# Mutating a minibinder against cobinamide adenosyltransferase

The target is cobinamide adenosyltransferase from Synergistaceae.

Target sequence: MDGEEGRVQIYTGCGKGKSTAAFGLAMRCAGNGGRVFVIQFQKARECGEHRSAEKLGVSVTRCAGGRGSSPCARRCPLLSAAFDIFERQSADLLILDEIMAAIRHGCVSLSDALALLSARPRGAELVMTGRGAPEALIERADLVTEMKKIKHYYDEGIPARRGVEF

Starting binder: MSPRERLAEKLYRYAEEFDDADLWFIVSRAEAEGLESDEAFGDRVLRLYREVFGITDDEDNPDAPALRALRRRIEALR

The two are predicted to dock like this:
């Protein structure tokens, strides 16, 4: 980990598994002594992965988003936190969970996301998740995985289940 | 709480339970429009959902089943 160049990864697509894969990587990295930060751009509800992250020393910062509100008048505080993490070189792994939705709905500009990638220290791994990743971000990534939805019980009205969805 | 407000609360909860950030933002956008009835509000959520994901017909679009499920959920919640 030390001395190795970090990479940019994107987990995108319409299928389930994007955030789960990112948290799986967080667990692996933390288990090897890495400093892991997770920023969740829309996550009002505390879930099992948050409690597990606390036990592993993985920092999780999340935003519930505003209800019926305009986007923030200034740069999103979560994006500012990501810039601070990179400036201080405090992370071996930074995960930006659901940043693609934040971009799609105007909470984060594409240009600011691209600026963040340019600010990434050589040794920091970056993972971005979310459906519909913009081509400009895909072009900057070293790995892009598409989670394709083939079949899902959500489409058939099965409710969310504790320990599986949350 | 009005029927519109009640439907909005149920849809926010639904979005949170499934970690559906896009649905959450869509419900928020529809709420900001100040629509009078739960029927108008539900219809707006469905229309925004279709627009955000580019659903022009129901075939071969990976989100068409989710849109149909959302429509059924809205009808059940009203």
């Amino acid at each position: 980990m030390d001395g190795e160049e970090g990479r940019v990864q994107i987990y995108t697509g319409c299928g389930k598994g994007k955030s789960t894969a990112a948290f799986g990587l967080a667990m692996r990295c933390a288990g090897n002594g890495g400093r892991v930060f997770v920023i969740q751009f829309q996550k009002a509800r505390e879930c099992g992965e948050h409690r597990s992250a606390e036990k592993l020393g993985v920092s999780v910062t999340r935003c519930a988003g505003g209800r019926g509100s305009s986007p923030c008048a200034r740069r999103c505080p979560l994006l500012s936190a990501a810039f601070d993490i990179f400036e201080r070189q405090s992370a071996d792994l930074l995960i930006l969970d659901e940043i693609m939705a934040a971009i799609r709905h105007g909470c984060v500009s594409l240009s600011d996301a691209l600026a963040l990638l340019s600010a990434r220290p050589r040794g920091a791994e970056l993972v971005m998740t979310g459906r519909g990743a913009p081509e400009a971000l895909i072009e900057r990534a070293d790995l892009v995985t598409e989670m394709k939805k083939i079949k899902h019980y959500y489409d058939e009205g099965i409710p969310a289940r504790r320990g599986v969805e949350f | 709480m009005s029927p519109r407000e009640r439907l909005a609360e149920k849809l926010y909860r639904y979005a949170e339970e499934f970690d559906d950030a896009d649905l959450w933002f869509i419900v928020s956008r529809a709420e900001a429009e100040g629509l009078e009835s739960d029927e108008a509000f539900g219809d707006r959520v469905l229309r925004l959902y279709r627009e955000v994901f580019g659903i022009t017909d129901d075939e071969d679009n990976p989100d068409a089943p989710a849109l149909r499920a959302l429509r059924r959920r809205i009808e059940a919640l009203r």

All structures and outcomes here are computed predictions, not measurements.

## Step 1

The starting binder receives Glu16→Gln/Asp19→Glu/Trp24→Gly. Its Glu16 grazes target Ala44, Asp19 forms a salt bridge with target Lys43, and Trp24 lies against target Gln42 and Arg67.

The variant ranks better and becomes the incumbent. Gln16 hydrogen-bonds to the target backbone at Gln42 and Ala44, and Glu19 keeps the bridge, though near the like-charged target Glu49. Binder Tyr12 gains contacts with target Gln42, Ala44 and the Ala64 backbone. Removing the tryptophan may let it settle there, but no mutation is tested alone.

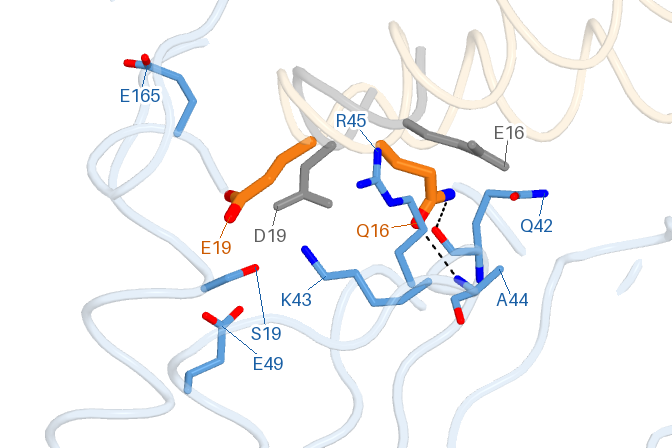
Glu16→Gln/Asp19→Glu, with old side chains gray, new ones orange, and target residues including Gln42, Lys43 and Ala44 blue. Throughout, dashed lines are the polar contacts of just the one model drawn; a bond that most other predictions lack is treated as absent in the text.

## Step 2

Arg13→Trp/Ile26→Tyr replaces an arginine close to the like charge of target Arg45 and an isoleucine resting on target His105.

This design scores far below the incumbent and is dropped. It has no reliable predicted placement, so contacts cannot explain the result. One or both rings may be too bulky.

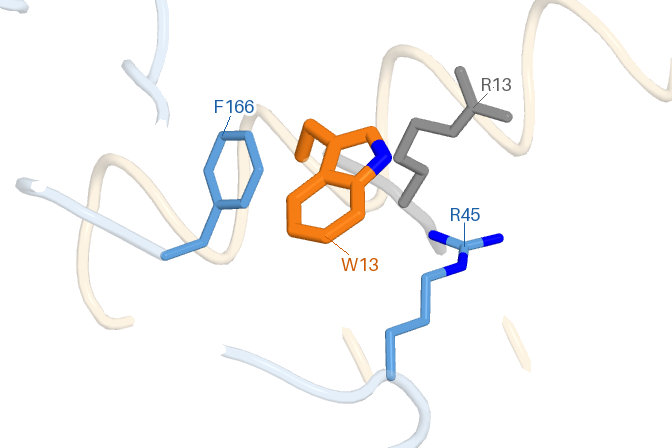
Arg13→Trp beside target Arg45 and Phe166.

## Step 3

Next is Tyr12→Arg/Phe25→Arg/Pro65→Ala. Tyr12 sits among target Gln42, Ala44, Ala64 and Arg67. Phe25 fills a target pocket lined by Gln42, Gly65, Ala101, Ala102, His105 and Cys107, while Pro65 touches target Asp155.

The result ranks worse, and the incumbent stays. Arg12 brings positive charge near target Arg67. Arg25 hydrogen-bonds to the target backbone at Gly66 and Ser70 but leaves most of the pocket. Repulsion and lost packing are both plausible costs.

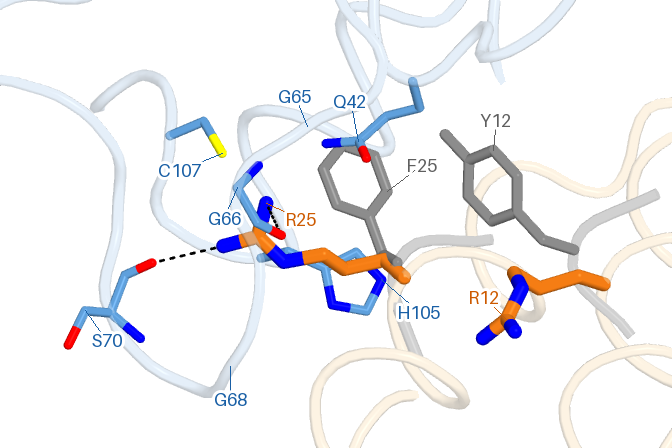
Phe25→Arg/Tyr12→Arg with target Gln42, Gly66, Ser70 and His105.

## Step 4

Phe25→Tyr/Thr56→Asp adds a hydroxyl to the ring in that pocket and changes a loop residue with no lasting target contact.

The pair ranks far worse and is discarded. No dependable binding geometry emerges. A largely nonpolar pocket may accommodate a hydroxyl poorly, although the new loop charge could also matter.

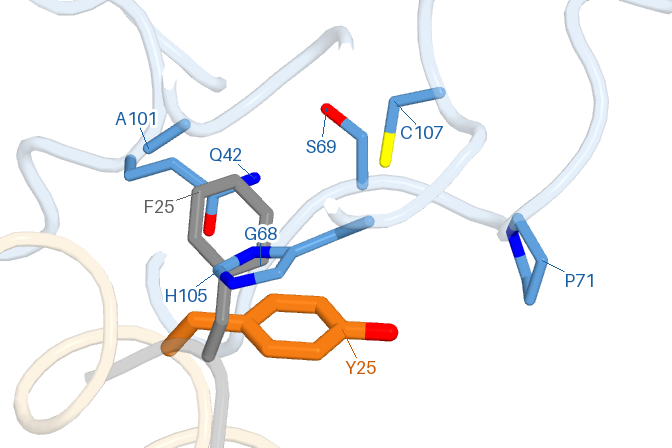
Phe25→Tyr with target Gln42, Ala101, His105 and Cys107.

## Step 5

In Phe18→Gln/Ser28→Ile, the outgoing phenylalanine contacts target Tyr154, Pro159, Ala160 and Glu165. The serine only skims target Gln42 and the Ala64–Arg67 loop.

Scoring above the incumbent, this variant replaces it. Ile28 rests against target Gly65 and Arg67, while Gln18 retains just target Tyr154. Added nonpolar contact from the second helix may outweigh the lost ring, but the two effects are not separated.

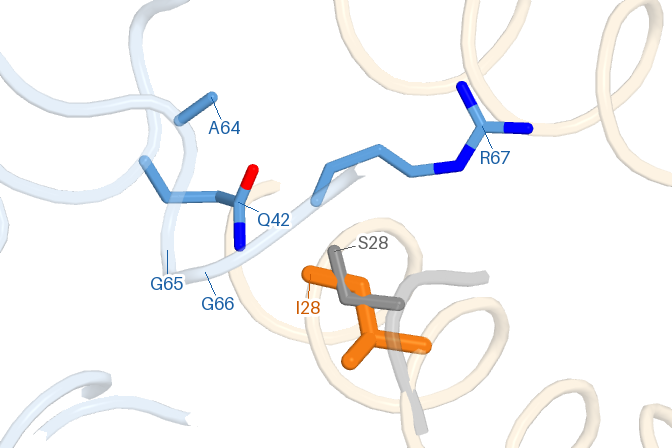
Ser28→Ile beside target Gln42, Gly65 and Arg67.

## Step 6

Val52→Thr/Pro62→Val alters a valine touching target Arg104 and His105 and a proline just within reach of target Lys149.

The design ranks worse and is set aside. Thr52 keeps only the Arg104 contact, and the Val62 backbone hydrogen-bonds to target Lys149. Binder Gln16 loses its bond to the target Gln42 backbone. Either mutation could be responsible.

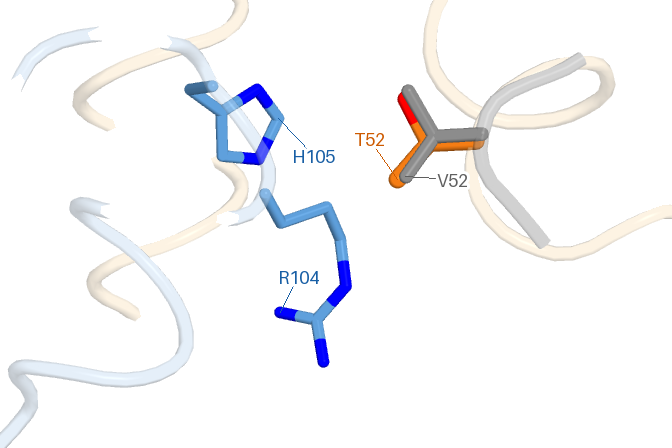
Val52→Thr with target Arg104 and His105.

## Step 7

Tyr12→Phe/Ala21→Glu/Gly24→Trp/Val52→Ala spans three helices. Tyr12 hydrogen-bonds to target Gln42 and the Ala64 backbone, and Ala21 meets target Gln42 and Glu98. Gly24 brushes target Gln42, and Val52 contacts target Arg104 and His105.

The combination scores far below the incumbent, which stands. Phe12, lacking the hydroxyl, loses both hydrogen bonds, and Ala52 makes little contact. Glu21 bridges to target Lys43 but presses against acidic Glu98, while Trp24 meets target Ala44. The larger side chains may crowd the site around target Gln42, where binder Gln16 also loses its bonds.

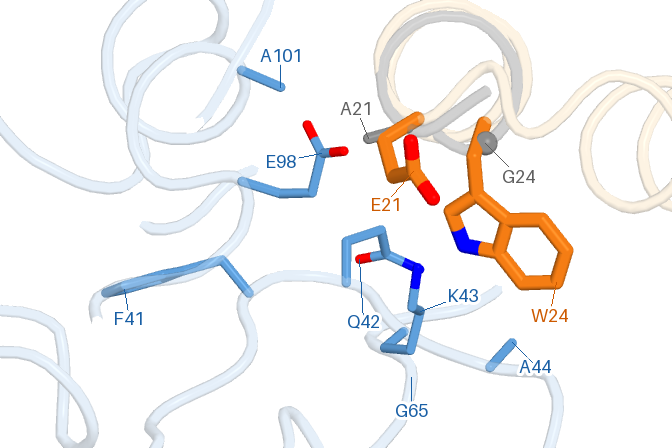
Ala21→Glu/Gly24→Trp with target Gln42, Lys43, Ala44 and Glu98.

## Step 8

Ile26→Val/Phe53→Asp/Pro62→Ile changes residues that respectively touch target His105, lean on target Arg131 and graze target Lys149.

It ranks worse and is not kept. Val26 scarcely reaches His105, Asp53 has no stable partner, and Ile62 only brushes Arg131. Reduced packing probably outweighs a new salt bridge from binder Asp22 to target Arg131.

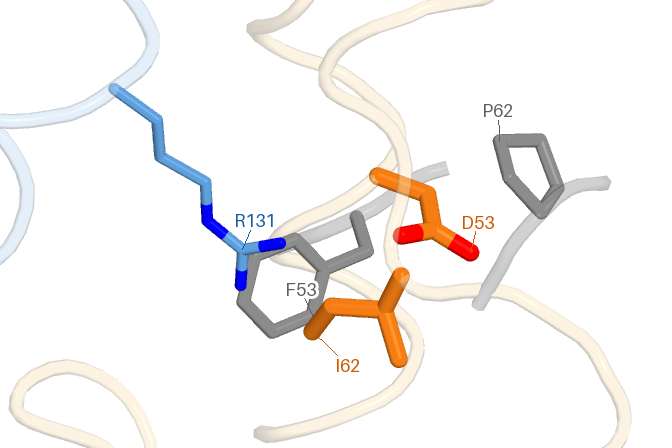
Pro62→Ile/Phe53→Asp near target Arg131, with the old binder overlaid on the new pose.

## Step 9

With Gln18→Ala/Asp22→Phe, the residues replaced are a glutamine against target Tyr154 and an aspartate that salt-bridges target Arg104 and hydrogen-bonds to target His105.

The variant ranks far worse, leaving the incumbent in place. Its position on the target is uncertain. Phenylalanine cannot reproduce the aspartate's polar bonds, a likely cost, though Ala18 may contribute.

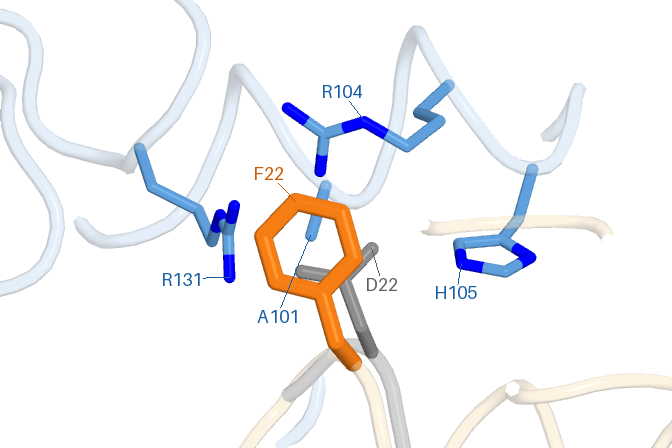
Asp22→Phe near target Arg104 and His105, with the variant overlaid on the earlier design's pose.

## Step 10

Tyr12→Arg/Glu17→Asp/Ala21→Asp/Asp22→Glu follows. Tyr12 and Ala21 both contact target Gln42, Glu17 pairs with target Arg45, and Asp22 holds target Arg104 and His105.

This set scores far below the incumbent and is rejected. Without a trustworthy modelled complex, the cause is conjecture: Arg12 could repel target Arg67, and Asp21 could repel target Glu98.

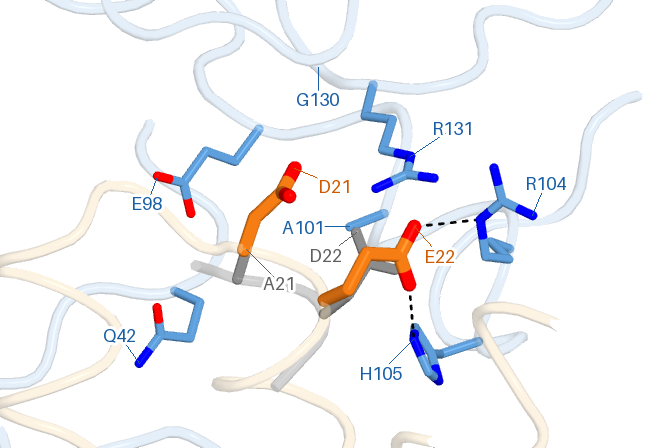
Asp22→Glu/Ala21→Asp with target Gln42, Glu98, Arg104 and His105.

## Step 11

Ala8→Leu/Arg29→His exchanges an alanine at the fringe of target Arg67 and an arginine hydrogen-bonded to target His105.

The pair ranks worse, so neither carries forward. Leu8 remains peripheral, and His29 touches His105 without the hydrogen bond. That loss may matter, as may the broken salt bridge between binder Glu31 and target Arg67.

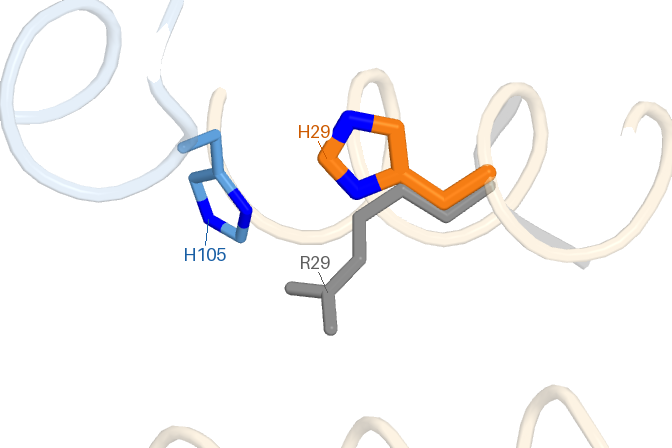
Arg29→His beside target His105.

## Step 12

The mutations are Tyr12→Asp/Ala21→Gln/Asp22→Lys/Phe25→Met. Tyr12, Ala21 and Phe25 surround target Gln42, and Asp22 pairs with target Arg104.

The design ranks far worse and is abandoned. The prediction cannot place it with confidence. Removing two aromatic rings and putting a positive charge by target Arg104 could each hurt.

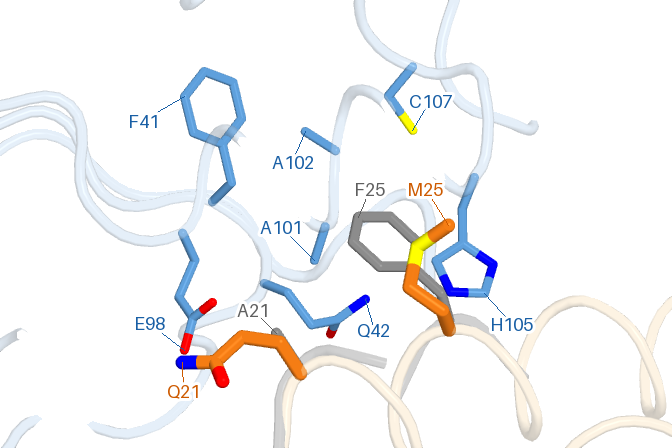
Phe25→Met/Ala21→Gln near target Gln42, Glu98 and His105, with the variant superimposed on the earlier design's pose.

## Step 13

Glu9→Trp/Phe53→Trp replaces a salt-bridge partner of target Arg67 and a ring lying against target Arg131.

The variant ranks about level with the incumbent, which is retained. Trp53 covers target Arg104 as well as Arg131, whereas Trp9 gives up the bridge and binder Glu19 loses its own to target Lys43. Gains and losses may roughly cancel.

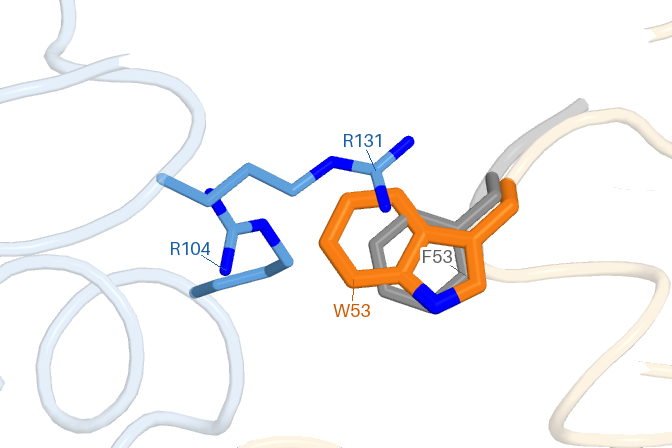
Phe53→Trp with target Arg104 and Arg131.

## Step 14

In Val52→Thr/Ile55→Val/Asn61→Gly/Pro65→Glu, Val52 starts against target Arg104 and His105, and Pro65 against target Asp155. The two loop residues have no persistent target contacts.

This design scores above the incumbent and takes over. Of the new residues, only Thr52 steadily touches the target, at Arg104. Elsewhere, binder Tyr49 hydrogen-bonds to target Arg131, binder Phe53 reaches target Arg104, and binder Pro62 meets target Cys14. The benefit may be indirect, through a resettling of the third and fourth helices. Val52→Thr also appears in the lower-ranked step 6, so it cannot simply take the credit.

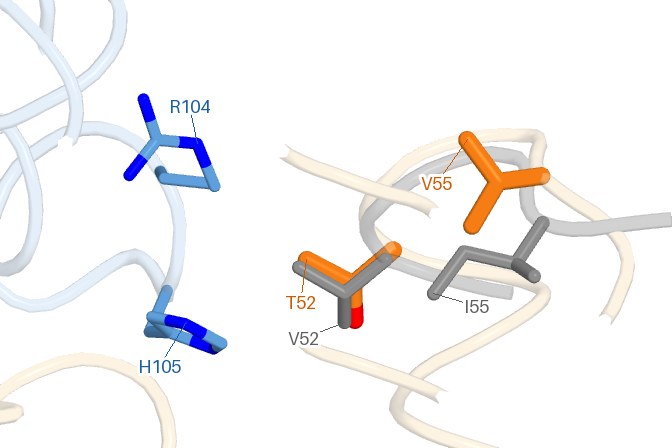
Val52→Thr/Ile55→Val with target Arg104 and His105.

## Step 15

Tyr12→Ala/Glu17→His/Asp22→Thr changes the tyrosine bonded to target Gln42 and Ala64, a glutamate touching target Ala160, and the aspartate bonded to target Arg104 and His105.

The result scores far below the incumbent and goes no further. Ala12 loses steady contact, and Thr22 touches Arg104 but makes neither polar bond. His17 adds contact with target Glu165, apparently too little to compensate.

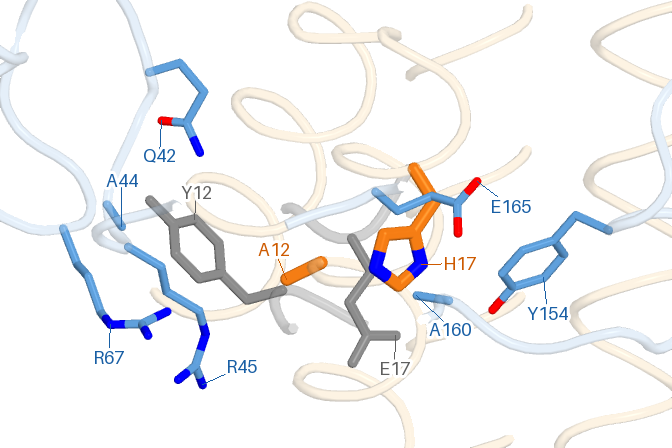
Glu17→His/Tyr12→Ala with target Gln42, Arg67, Ala160 and Glu165.

## Step 16

This step tries Tyr12→Arg/Gln18→Ser/Glu19→Ile/Tyr49→Trp. Beforehand, Tyr12 bonds to target Gln42 and Ala64, Gln18 touches target Tyr154, Glu19 pairs with target Lys43, and Tyr49 bonds to target Arg131.

The incumbent holds, as the variant ranks far worse. Arg12 finds no stable partner, Ser18 and Trp49 make only glancing contact, and Ile19 meets target Glu165. Binder Glu9 and Glu31 also lose their bridges to target Arg67. The combined loss of polar bonds is the likely cause.

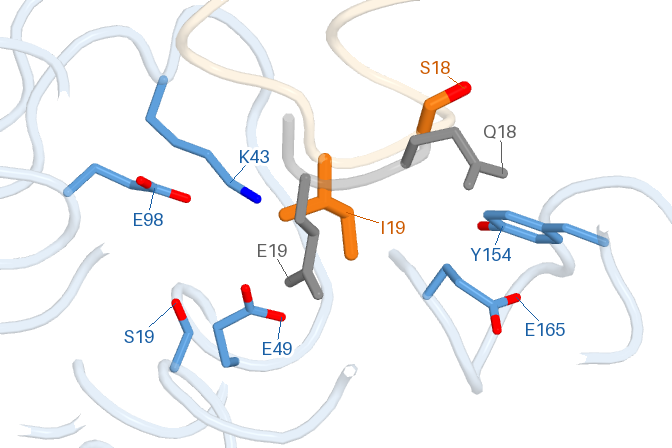
Glu19→Ile/Gln18→Ser with target Lys43, Glu49, Tyr154 and Glu165.

## Step 17

Gln16→Ser/Asp22→Glu/Phe25→Arg alters the glutamine bonded to target Gln42 and Ala44, the aspartate at target Arg104 and His105, and the pocket-filling ring.

It ranks far worse and is not adopted. The binder shifts on the target. Glu22 preserves the aspartate's bonds, but Ser16 disengages and Arg25 contacts only target Gln42 and His105. Binder Tyr12 also leaves target Gln42. The changes at positions 16 and 25 therefore seem the likelier causes.

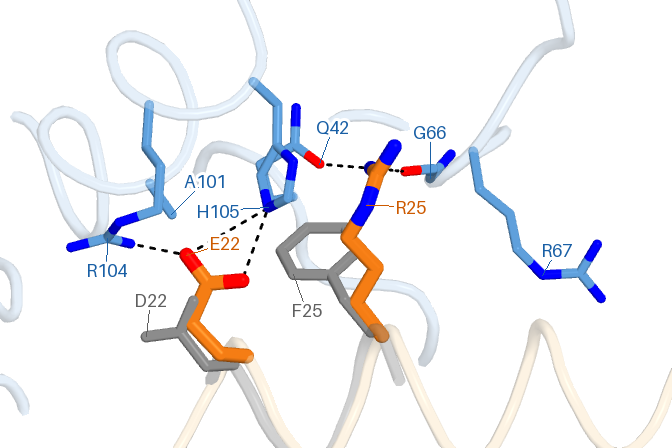
Phe25→Arg/Asp22→Glu near target Gln42, Arg104 and His105, with the old binder overlaid on the new pose.

## The best design and what the target favors

The step 14 design is the best overall, ranking far better than the start, with a confidently predicted interface. It carries Glu16→Gln/Asp19→Glu/Trp24→Gly from step 1, Phe18→Gln/Ser28→Ile from step 5 and Val52→Thr/Ile55→Val/Asn61→Gly/Pro65→Glu from step 14.

Final binder: MSPRERLAEKLYRYAQEQEDADLGFIVIRAEAEGLESDEAFGDRVLRLYRETFGVTDDEDGPDAEALRALRRRIEALR

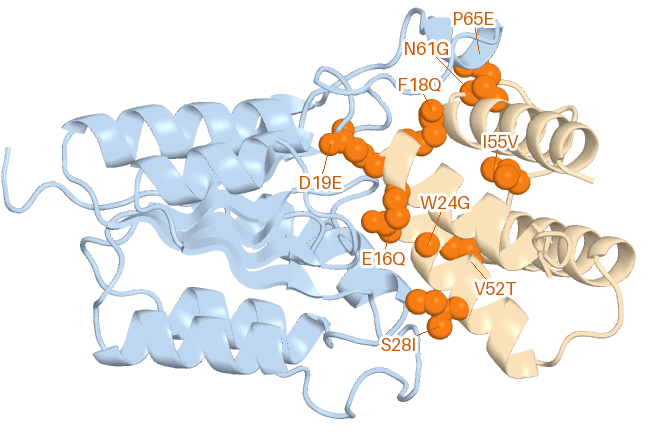
The final complex, with the target pale blue, the binder pale orange and side chains that differ from the start as orange spheres.

Every step combines mutations, so preferences at single positions are inferred. The predictions favor a binder that surrounds target Gln42, with hydrogen-bonding Tyr12 and Gln16, small residues at 21 and 24, and nonpolar Phe25 in the pocket by target Ala101, His105 and Cys107. Binder Ile28 adds packing on the target's Gly65–Arg67 loop.

Around this core, they favor acidic binder residues facing positive target charges: Glu9 and Glu31 at Arg67, Glu19 at Lys43, Asp22 at Arg104 and Asp63 at Arg131. Binder Ile26 and Arg29 hold target His105, while the binder's aromatic Tyr49 and Phe53 engage target Arg131.

The predictions argue against replacing binder Tyr12 or Phe25, even with a similar ring, enlarging or charging position 21, and removing the negative charge at 22. Every variant with such a change scores below its incumbent, even when it gains contacts elsewhere.